# Reading a nanobody interface with a DUF2249 protein

The starting design is a nanobody that sits with its CDR3 along a strand of the target, its CDR2 beside a helix, and its CDR1 against a nearby loop. The target is a DUF2249 domain-containing protein from a Dehalococcoidia bacterium, possibly just one domain of it.

Target sequence: MTDAREVDLRGIDLSQLVAHAQLVIDAATAGEHLLVLADHQVVLTYLVPTAATNGLRCRFGPPDGGVWRVELSPRQKPASAEPDAGKE

Starting nanobody: QVQLVESGGGLVQAGGSLTLSCVASGRTFSILTMGWFRQAPGKEREFVAAISWFGAITNYADSVKGRFTISRDDAKNTVYLQMNSLKPEETAVYYCAATNYVGDDLREEDFDYWGQGTQVTVSS

The predicted pose of the binder on its target:
Amino acid sequence: MTDAREVDLRGIDLSQLVAHAQLVIDAATAGEHLLVLADHQVVLTYLVPTAATNGLRCRFGPPDGGVWRVELSPRQKPASAEPDAGKE
Amino acid sequence: QVQLVESGGGLVQAGGSLTLSCVASGRTFSILTMGWFRQAPGKEREFVAAISWFGAITNYADSVKGRFTISRDDAKNTVYLQMNSLKPEETAVYYCAATNYVGDDLREEDFDYWGQGTQVTVSS
């Protein structure tokens, strides 16, 4: 497995937020695993609910050094498709 | 570190209602997804409901949709589970849990913080 692709949204012009977020959502929906960097909370308040509504897995914690790190990944494969016999 | 303490369990007759509460301590993760799981005697623990950051996303197990409502009060660091029209098969220990994940694909293994549980008994 490759590491998540880093997408740096720090310092963006907030008038471009929707456009940047849409590219990120599209990439993750297409199967990419992304680590999004943001330095404004408004990026998260748009990105996180939008990603969740599009069926993506989203994980993040409190900012570190003023930077939010948001992990986005595609919806997991159905559990019955692979390690069916080895639950947990 | 987050500590979770459930309350509100007890005995209720079938068709009755009960409200569970879970108080979270540790303010570093006020944006956590909060959820409820339950474990009936002799069964595996199962997902009941979850509510994500800002309350914008709620998820319910199919068996409880329309009867249970999850909500949160950020001022009190408390999540609630309102259970209506309770059935005897809903007798279980109910656990509060929390995770950093958001979305509709939440699994028990995603939850890192757990309460000790509160007993709900629904009599016929």

All structures and binding outcomes here come from computation, not measurement. Numbering runs sequentially along each chain rather than following an antibody scheme. Each variant is made from, and compared with, the best design so far, called the reference.

## CDR3 along the target strand

The first swap is binder Val102 to Thr. The valine rests against target Val48 and Phe60, and its backbone hydrogen-bonds to that of target Cys58. Predicted binding is reduced, and the variant cannot be placed reliably. Threonine has nearly the same shape, so the likely cost is a hydroxyl in a greasy spot.

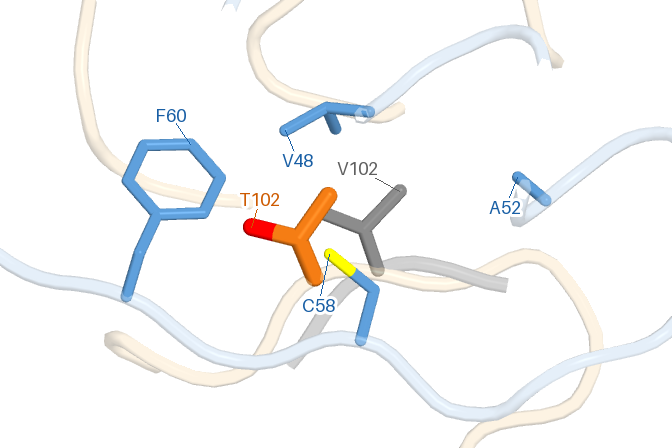
Binder Val102 to Thr, overlaid on the reference pose, with the old side chain gray, the new one orange, and target Val48, Cys58 and Phe60 blue. Throughout, dashed lines are the polar contacts of just the one model drawn; the text counts only contacts that most of the models share.

Binder Asp110, which forms a salt bridge with target Arg57, changes to Glu. The modelled interface deteriorates. There is no trustworthy pose to inspect, but since the charge is the same, side-chain length probably matters here.

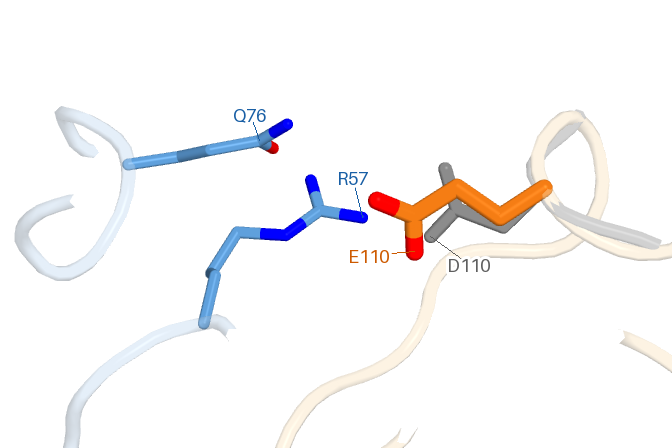
Binder Asp110 to Glu, overlaid on the reference pose near target Arg57 and Gln76.

## CDR2 at the helix, and neighbouring CDR3 contacts

Binder Phe54 to Lys replaces a ring that leans on target Thr45. Predicted binding is improved, and this becomes the reference. The lysine only grazes target Gln41 and Thr45, while binder Ala56 gains contact with target Pro49. This polar patch may suit a flexible, polar-tipped chain better than a phenyl ring.

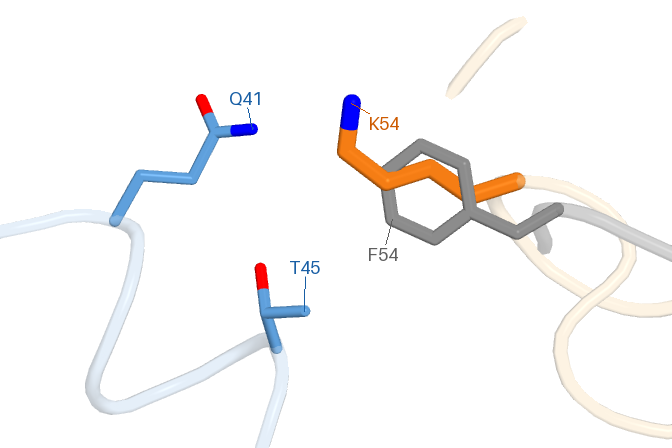
Binder Phe54 to Lys beside target Gln41 and Thr45.

Next comes binder Ala56 to Met, at that contact with target Pro49. The modelled interface improves, so the swap is kept. Methionine spreads across target Thr45, Val48 and Pro49, plausibly burying more of the helix. Elsewhere, binder Lys54 settles against target Thr45 and binder Thr28 reaches target Pro62, although binder Asp104 loses its salt bridge to target Arg75.

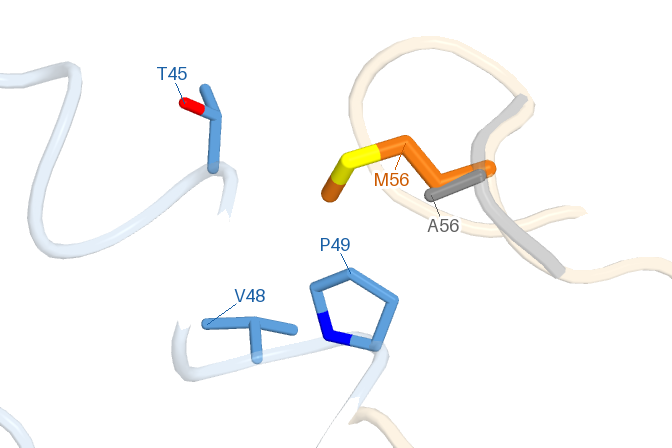
Binder Ala56 to Met with target Thr45, Val48 and Pro49.

Binder Asn100 lies against target Arg59 and hydrogen-bonds to the backbone of target Phe60. With Asn100 to Asp, predicted binding is essentially unchanged, and the reference keeps Asn. The aspartate forms a salt bridge with Arg59 but lacks the bond to Phe60, which may be an even trade.

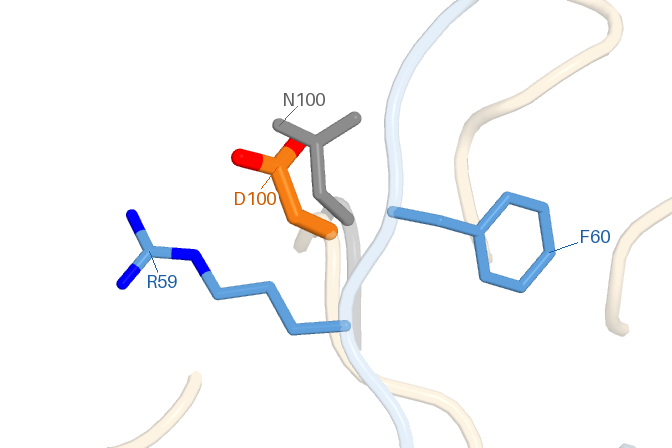
Binder Asn100 to Asp with target Arg59 and Phe60.

Binder Ile57 to Ser alters a residue in only glancing contact with target Val48, Pro49 and Ala52. The modelled interface deteriorates. Serine finds no lasting partner, the nanobody shifts, and binder Lys54 and Met56 lose contact with target Thr45 and Val48, respectively. The isoleucine may help seat its neighbours.

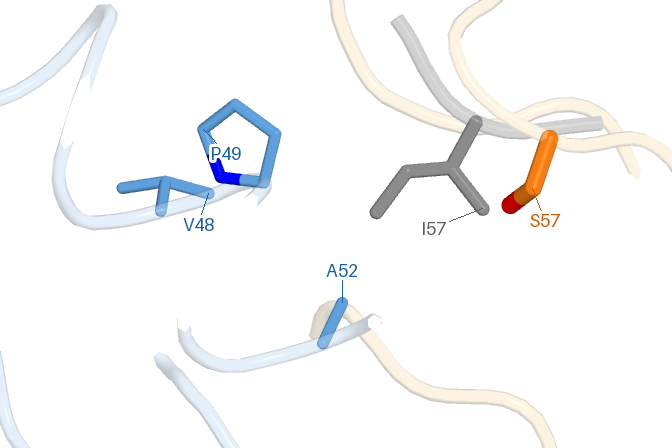
Binder Ile57 to Ser near target Val48, Pro49 and Ala52.

Binder Met56, spanning target Thr45, Val48 and Pro49, is swapped to Tyr. Predicted binding holds about level, and Met stays. Tyrosine keeps only the Pro49 contact, but binder Trp53 reaches target Val48, and binder Asp104 and Asp105 gain salt bridges to target Arg75 and Arg57. Those gains may offset the losses.

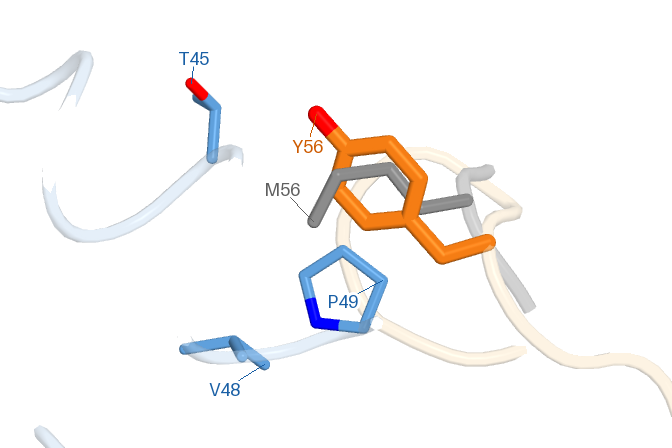
Binder Met56 to Tyr with target Thr45, Val48 and Pro49.

In CDR3, binder Arg107 to Tyr replaces a side chain that lies against the similarly charged target Arg75. The modelled interface is neither clearly better nor worse, so the swap is not kept. The pose shifts, and tyrosine meets target Lys77 and Pro78. Any relief from repulsion is perhaps cancelled as Arg75 loses a hydrogen bond with binder Asp105 and a salt bridge with binder Asp110.

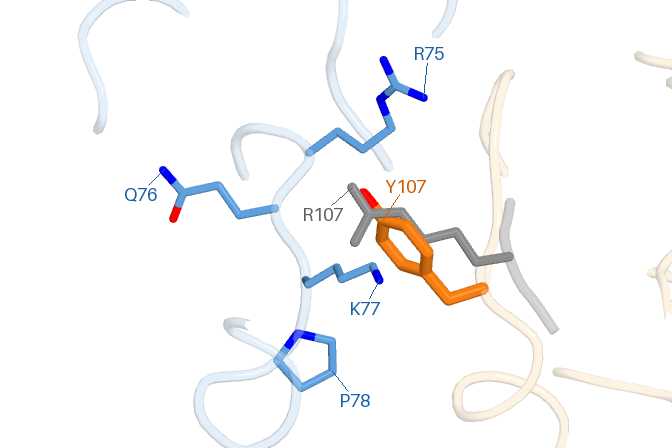
Binder Arg107 to Tyr along target Arg75, Gln76, Lys77 and Pro78.

## CDR2 between helix and strands

Binder Trp53 touches target Gln41, Leu44, Thr45, Phe60 and Trp68. Swapping Trp53 to Leu reduces predicted binding sharply. Leucine retains only Phe60, the nanobody moves, and binder Thr28 and Ile31 in CDR1 lose contacts too. A smaller hydrophobic group apparently cannot span the surface that the indole covers.

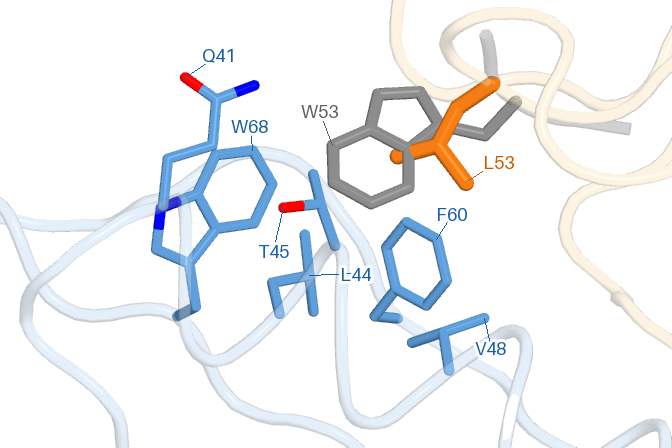
Binder Trp53 to Leu among target Gln41, Leu44, Thr45, Phe60 and Trp68.

Binder Trp53 to Ile starts from the same contacts. The modelled interface deteriorates, and Trp stays. Isoleucine also reaches only target Phe60, again suggesting that the ring's breadth matters. The drop is less severe than with leucine, possibly because the overall pose holds.

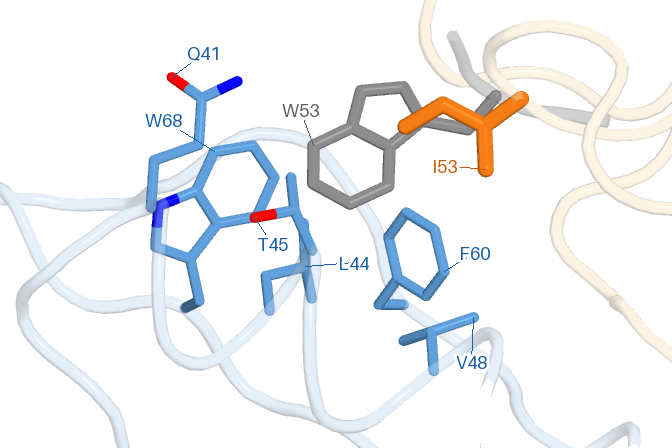
Binder Trp53 to Ile among target Gln41, Leu44, Thr45, Phe60 and Trp68.

## The arginine patch and the polar side of the helix

Binder Gly103 to Ser adds a side chain where the loop just brushes target Ala52 and Leu56. Predicted binding is improved, giving a new reference. Serine rests against target Arg57, and binder Asp104 and Asp105 both gain salt bridges to target Arg75, while binder Arg107 no longer crowds that positive charge. The benefit may come largely from this rearrangement of charges.

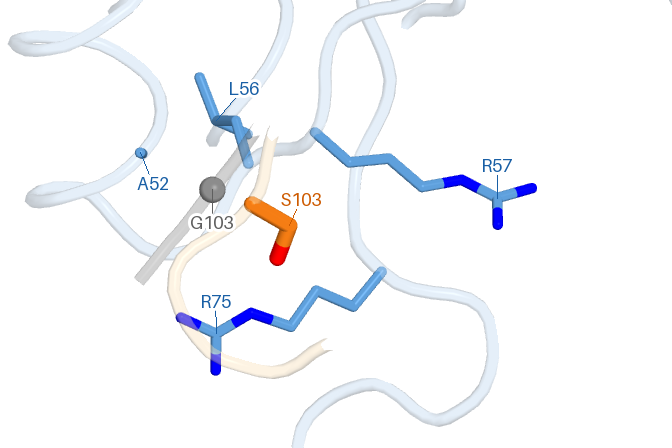
Binder Gly103 to Ser near target Ala52, Leu56, Arg57 and Arg75.

Binder Ser103, now against target Arg57, changes to Lys. The modelled interface deteriorates greatly, leaving no dependable pose. A long, positive side chain probably fits poorly beside target Arg57 and Arg75.

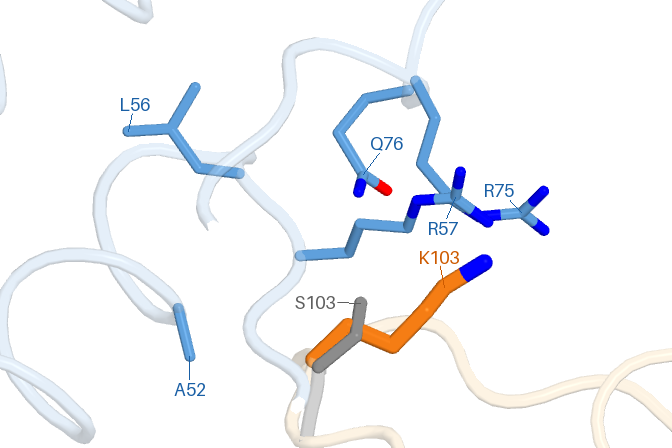
Binder Ser103 to Lys near target Leu56, Arg57 and Arg75.

Back at the helix, binder Lys54 to Asn changes a residue that by now contacts target Gln41 and Thr45. Predicted binding is reduced. Asparagine only skims target Thr45 and Pro49, and binder Trp53 trades target Gln41 for Val48 and Pro49. Since lysine also beats phenylalanine, its combination of reach and a polar tip may be what counts.

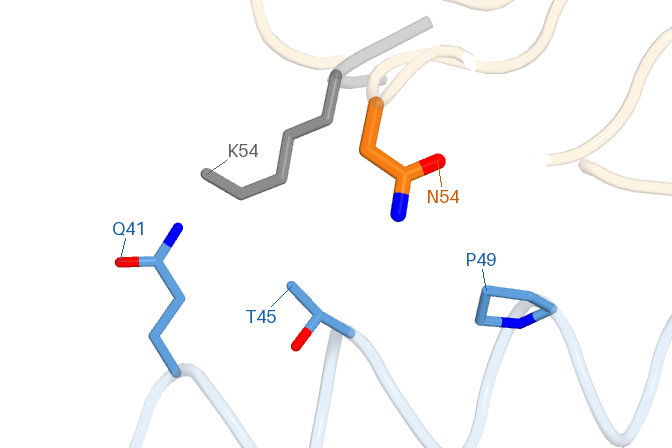
Binder Lys54 to Asn with target Gln41, Thr45 and Pro49.

Binder Glu109 has no persistent contact with the target. Glu109 to Ser leaves predicted binding about the same and is not carried forward. Serine finds no partner either, which fits a peripheral position, although binder Asn100 loses its hydrogen bond to the backbone of target Phe60.

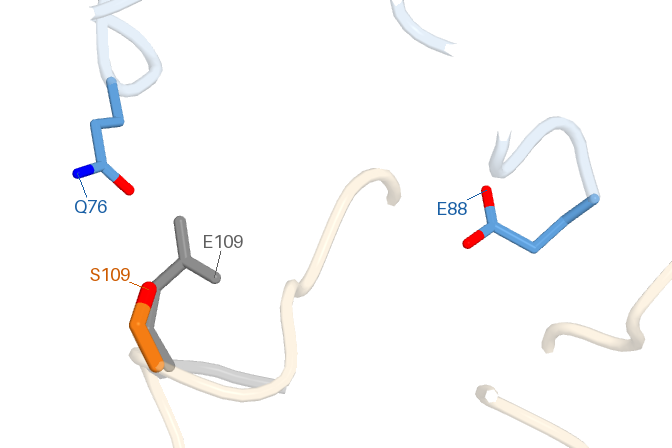
Binder Glu109 to Ser with target Gln76 and Glu88.

Binder Ser103 to Arg revisits the contact with target Arg57. Predicted binding is strongly reduced, and the variant's placement is uncertain. As with lysine, bulk and charge repulsion are both plausible causes.

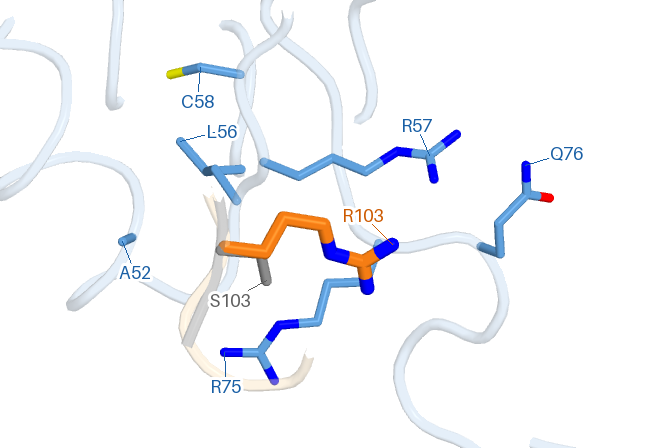
Binder Ser103 to Arg, overlaid on the reference pose near target Leu56, Arg57 and Arg75.

Another variant takes binder Ser103 to Asn, again beside target Arg57. Here the modelled interface deteriorates. Asparagine still touches Arg57, but binder Val102 and Asn100 lose interactions with target Phe60, and binder Arg107 returns close to target Arg75. Even uncharged extra bulk seems to disturb the loop.

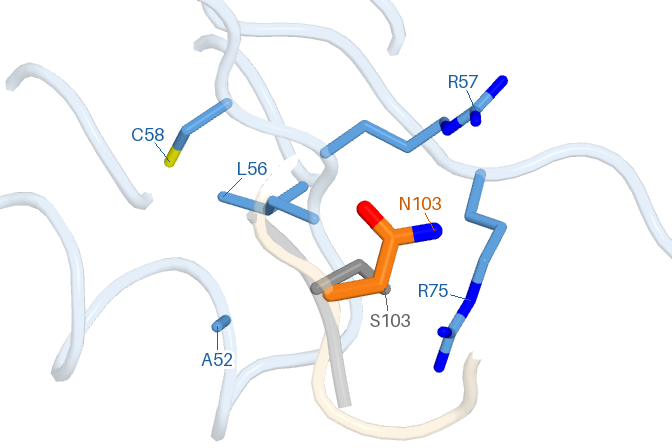
Binder Ser103 to Asn with target Leu56, Arg57, Cys58 and Arg75.

## CDR3 across the strand arginines

Binder Tyr101 lies across target Arg57 and Arg59 and hydrogen-bonds to the latter. With Tyr101 to Ile, the modelled interface improves, and the variant becomes the reference. Isoleucine still touches both arginines. Binder Asn100 now hydrogen-bonds to Arg59, and its link to target Phe60 becomes backbone to backbone. A beta-branched residue favors an extended backbone, which may help this pairing.

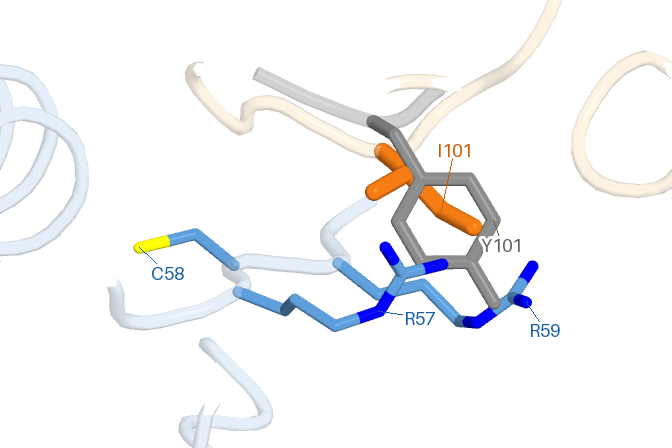
Binder Tyr101 to Ile with target Arg57, Cys58 and Arg59.

Binder Ser103 to Asn is tried on this new background, where serine still contacts target Arg57. Predicted binding is reduced, so Ser stays. Asparagine keeps that contact and adds a hydrogen bond to the backbone of target Leu56. These contacts do not explain the loss, though it fits a preference for a smaller residue.

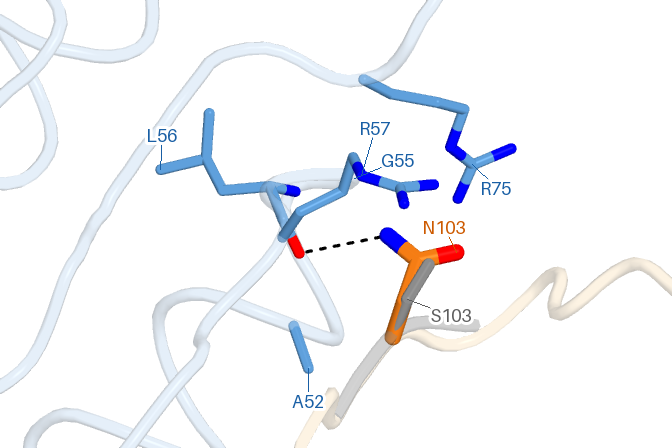
Binder Ser103 to Asn with target Gly55, Leu56, Arg57 and Arg75.

## The whole interface

The best design carries Phe54 to Lys, Ala56 to Met, Tyr101 to Ile and Gly103 to Ser. Its predicted binding is far better than that of the starting design, and its interface is modelled with confidence.

Final nanobody: QVQLVESGGGLVQAGGSLTLSCVASGRTFSILTMGWFRQAPGKEREFVAAISWKGMITNYADSVKGRFTISRDDAKNTVYLQMNSLKPEETAVYYCAATNIVSDDLREEDFDYWGQGTQVTVSS

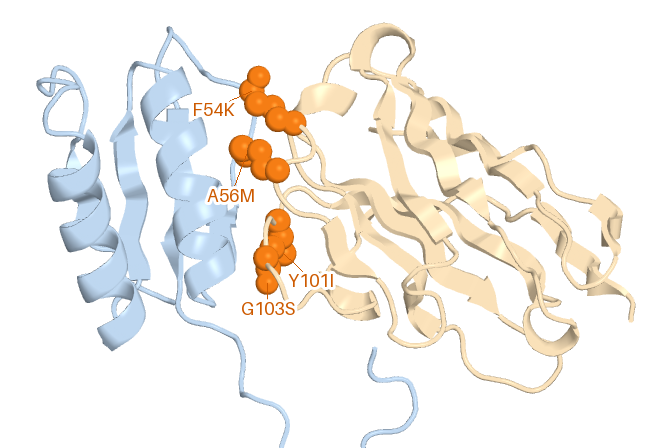
The final complex, with the target pale blue, the binder pale orange, and side chains that differ from the start as orange spheres.

Against the target helix, the predictions favor a broad aromatic at binder position 53, where Trp reaches across to target Phe60 and Trp68. Around it they favor a long, polar-tipped Lys54, a sizeable residue at 56 (Met, with Tyr about equal) and a hydrophobic Ile57.

Along the target strand, they favor binder Ile101 and a nonpolar Val102, with backbone hydrogen bonds to target Cys58 and Phe60, followed by a small Ser103. Binder Asp104, Asp105 and Asp110 meet the positive charges of target Arg75 and Arg57, while binder positions 100, 107 and 109 tolerate the swap tried at each. The predictions argue against smaller aliphatic residues at 53, Asn at 54, Ser at 57, Thr at 102, a longer acid at 110, and larger residues at 103, especially positively charged ones.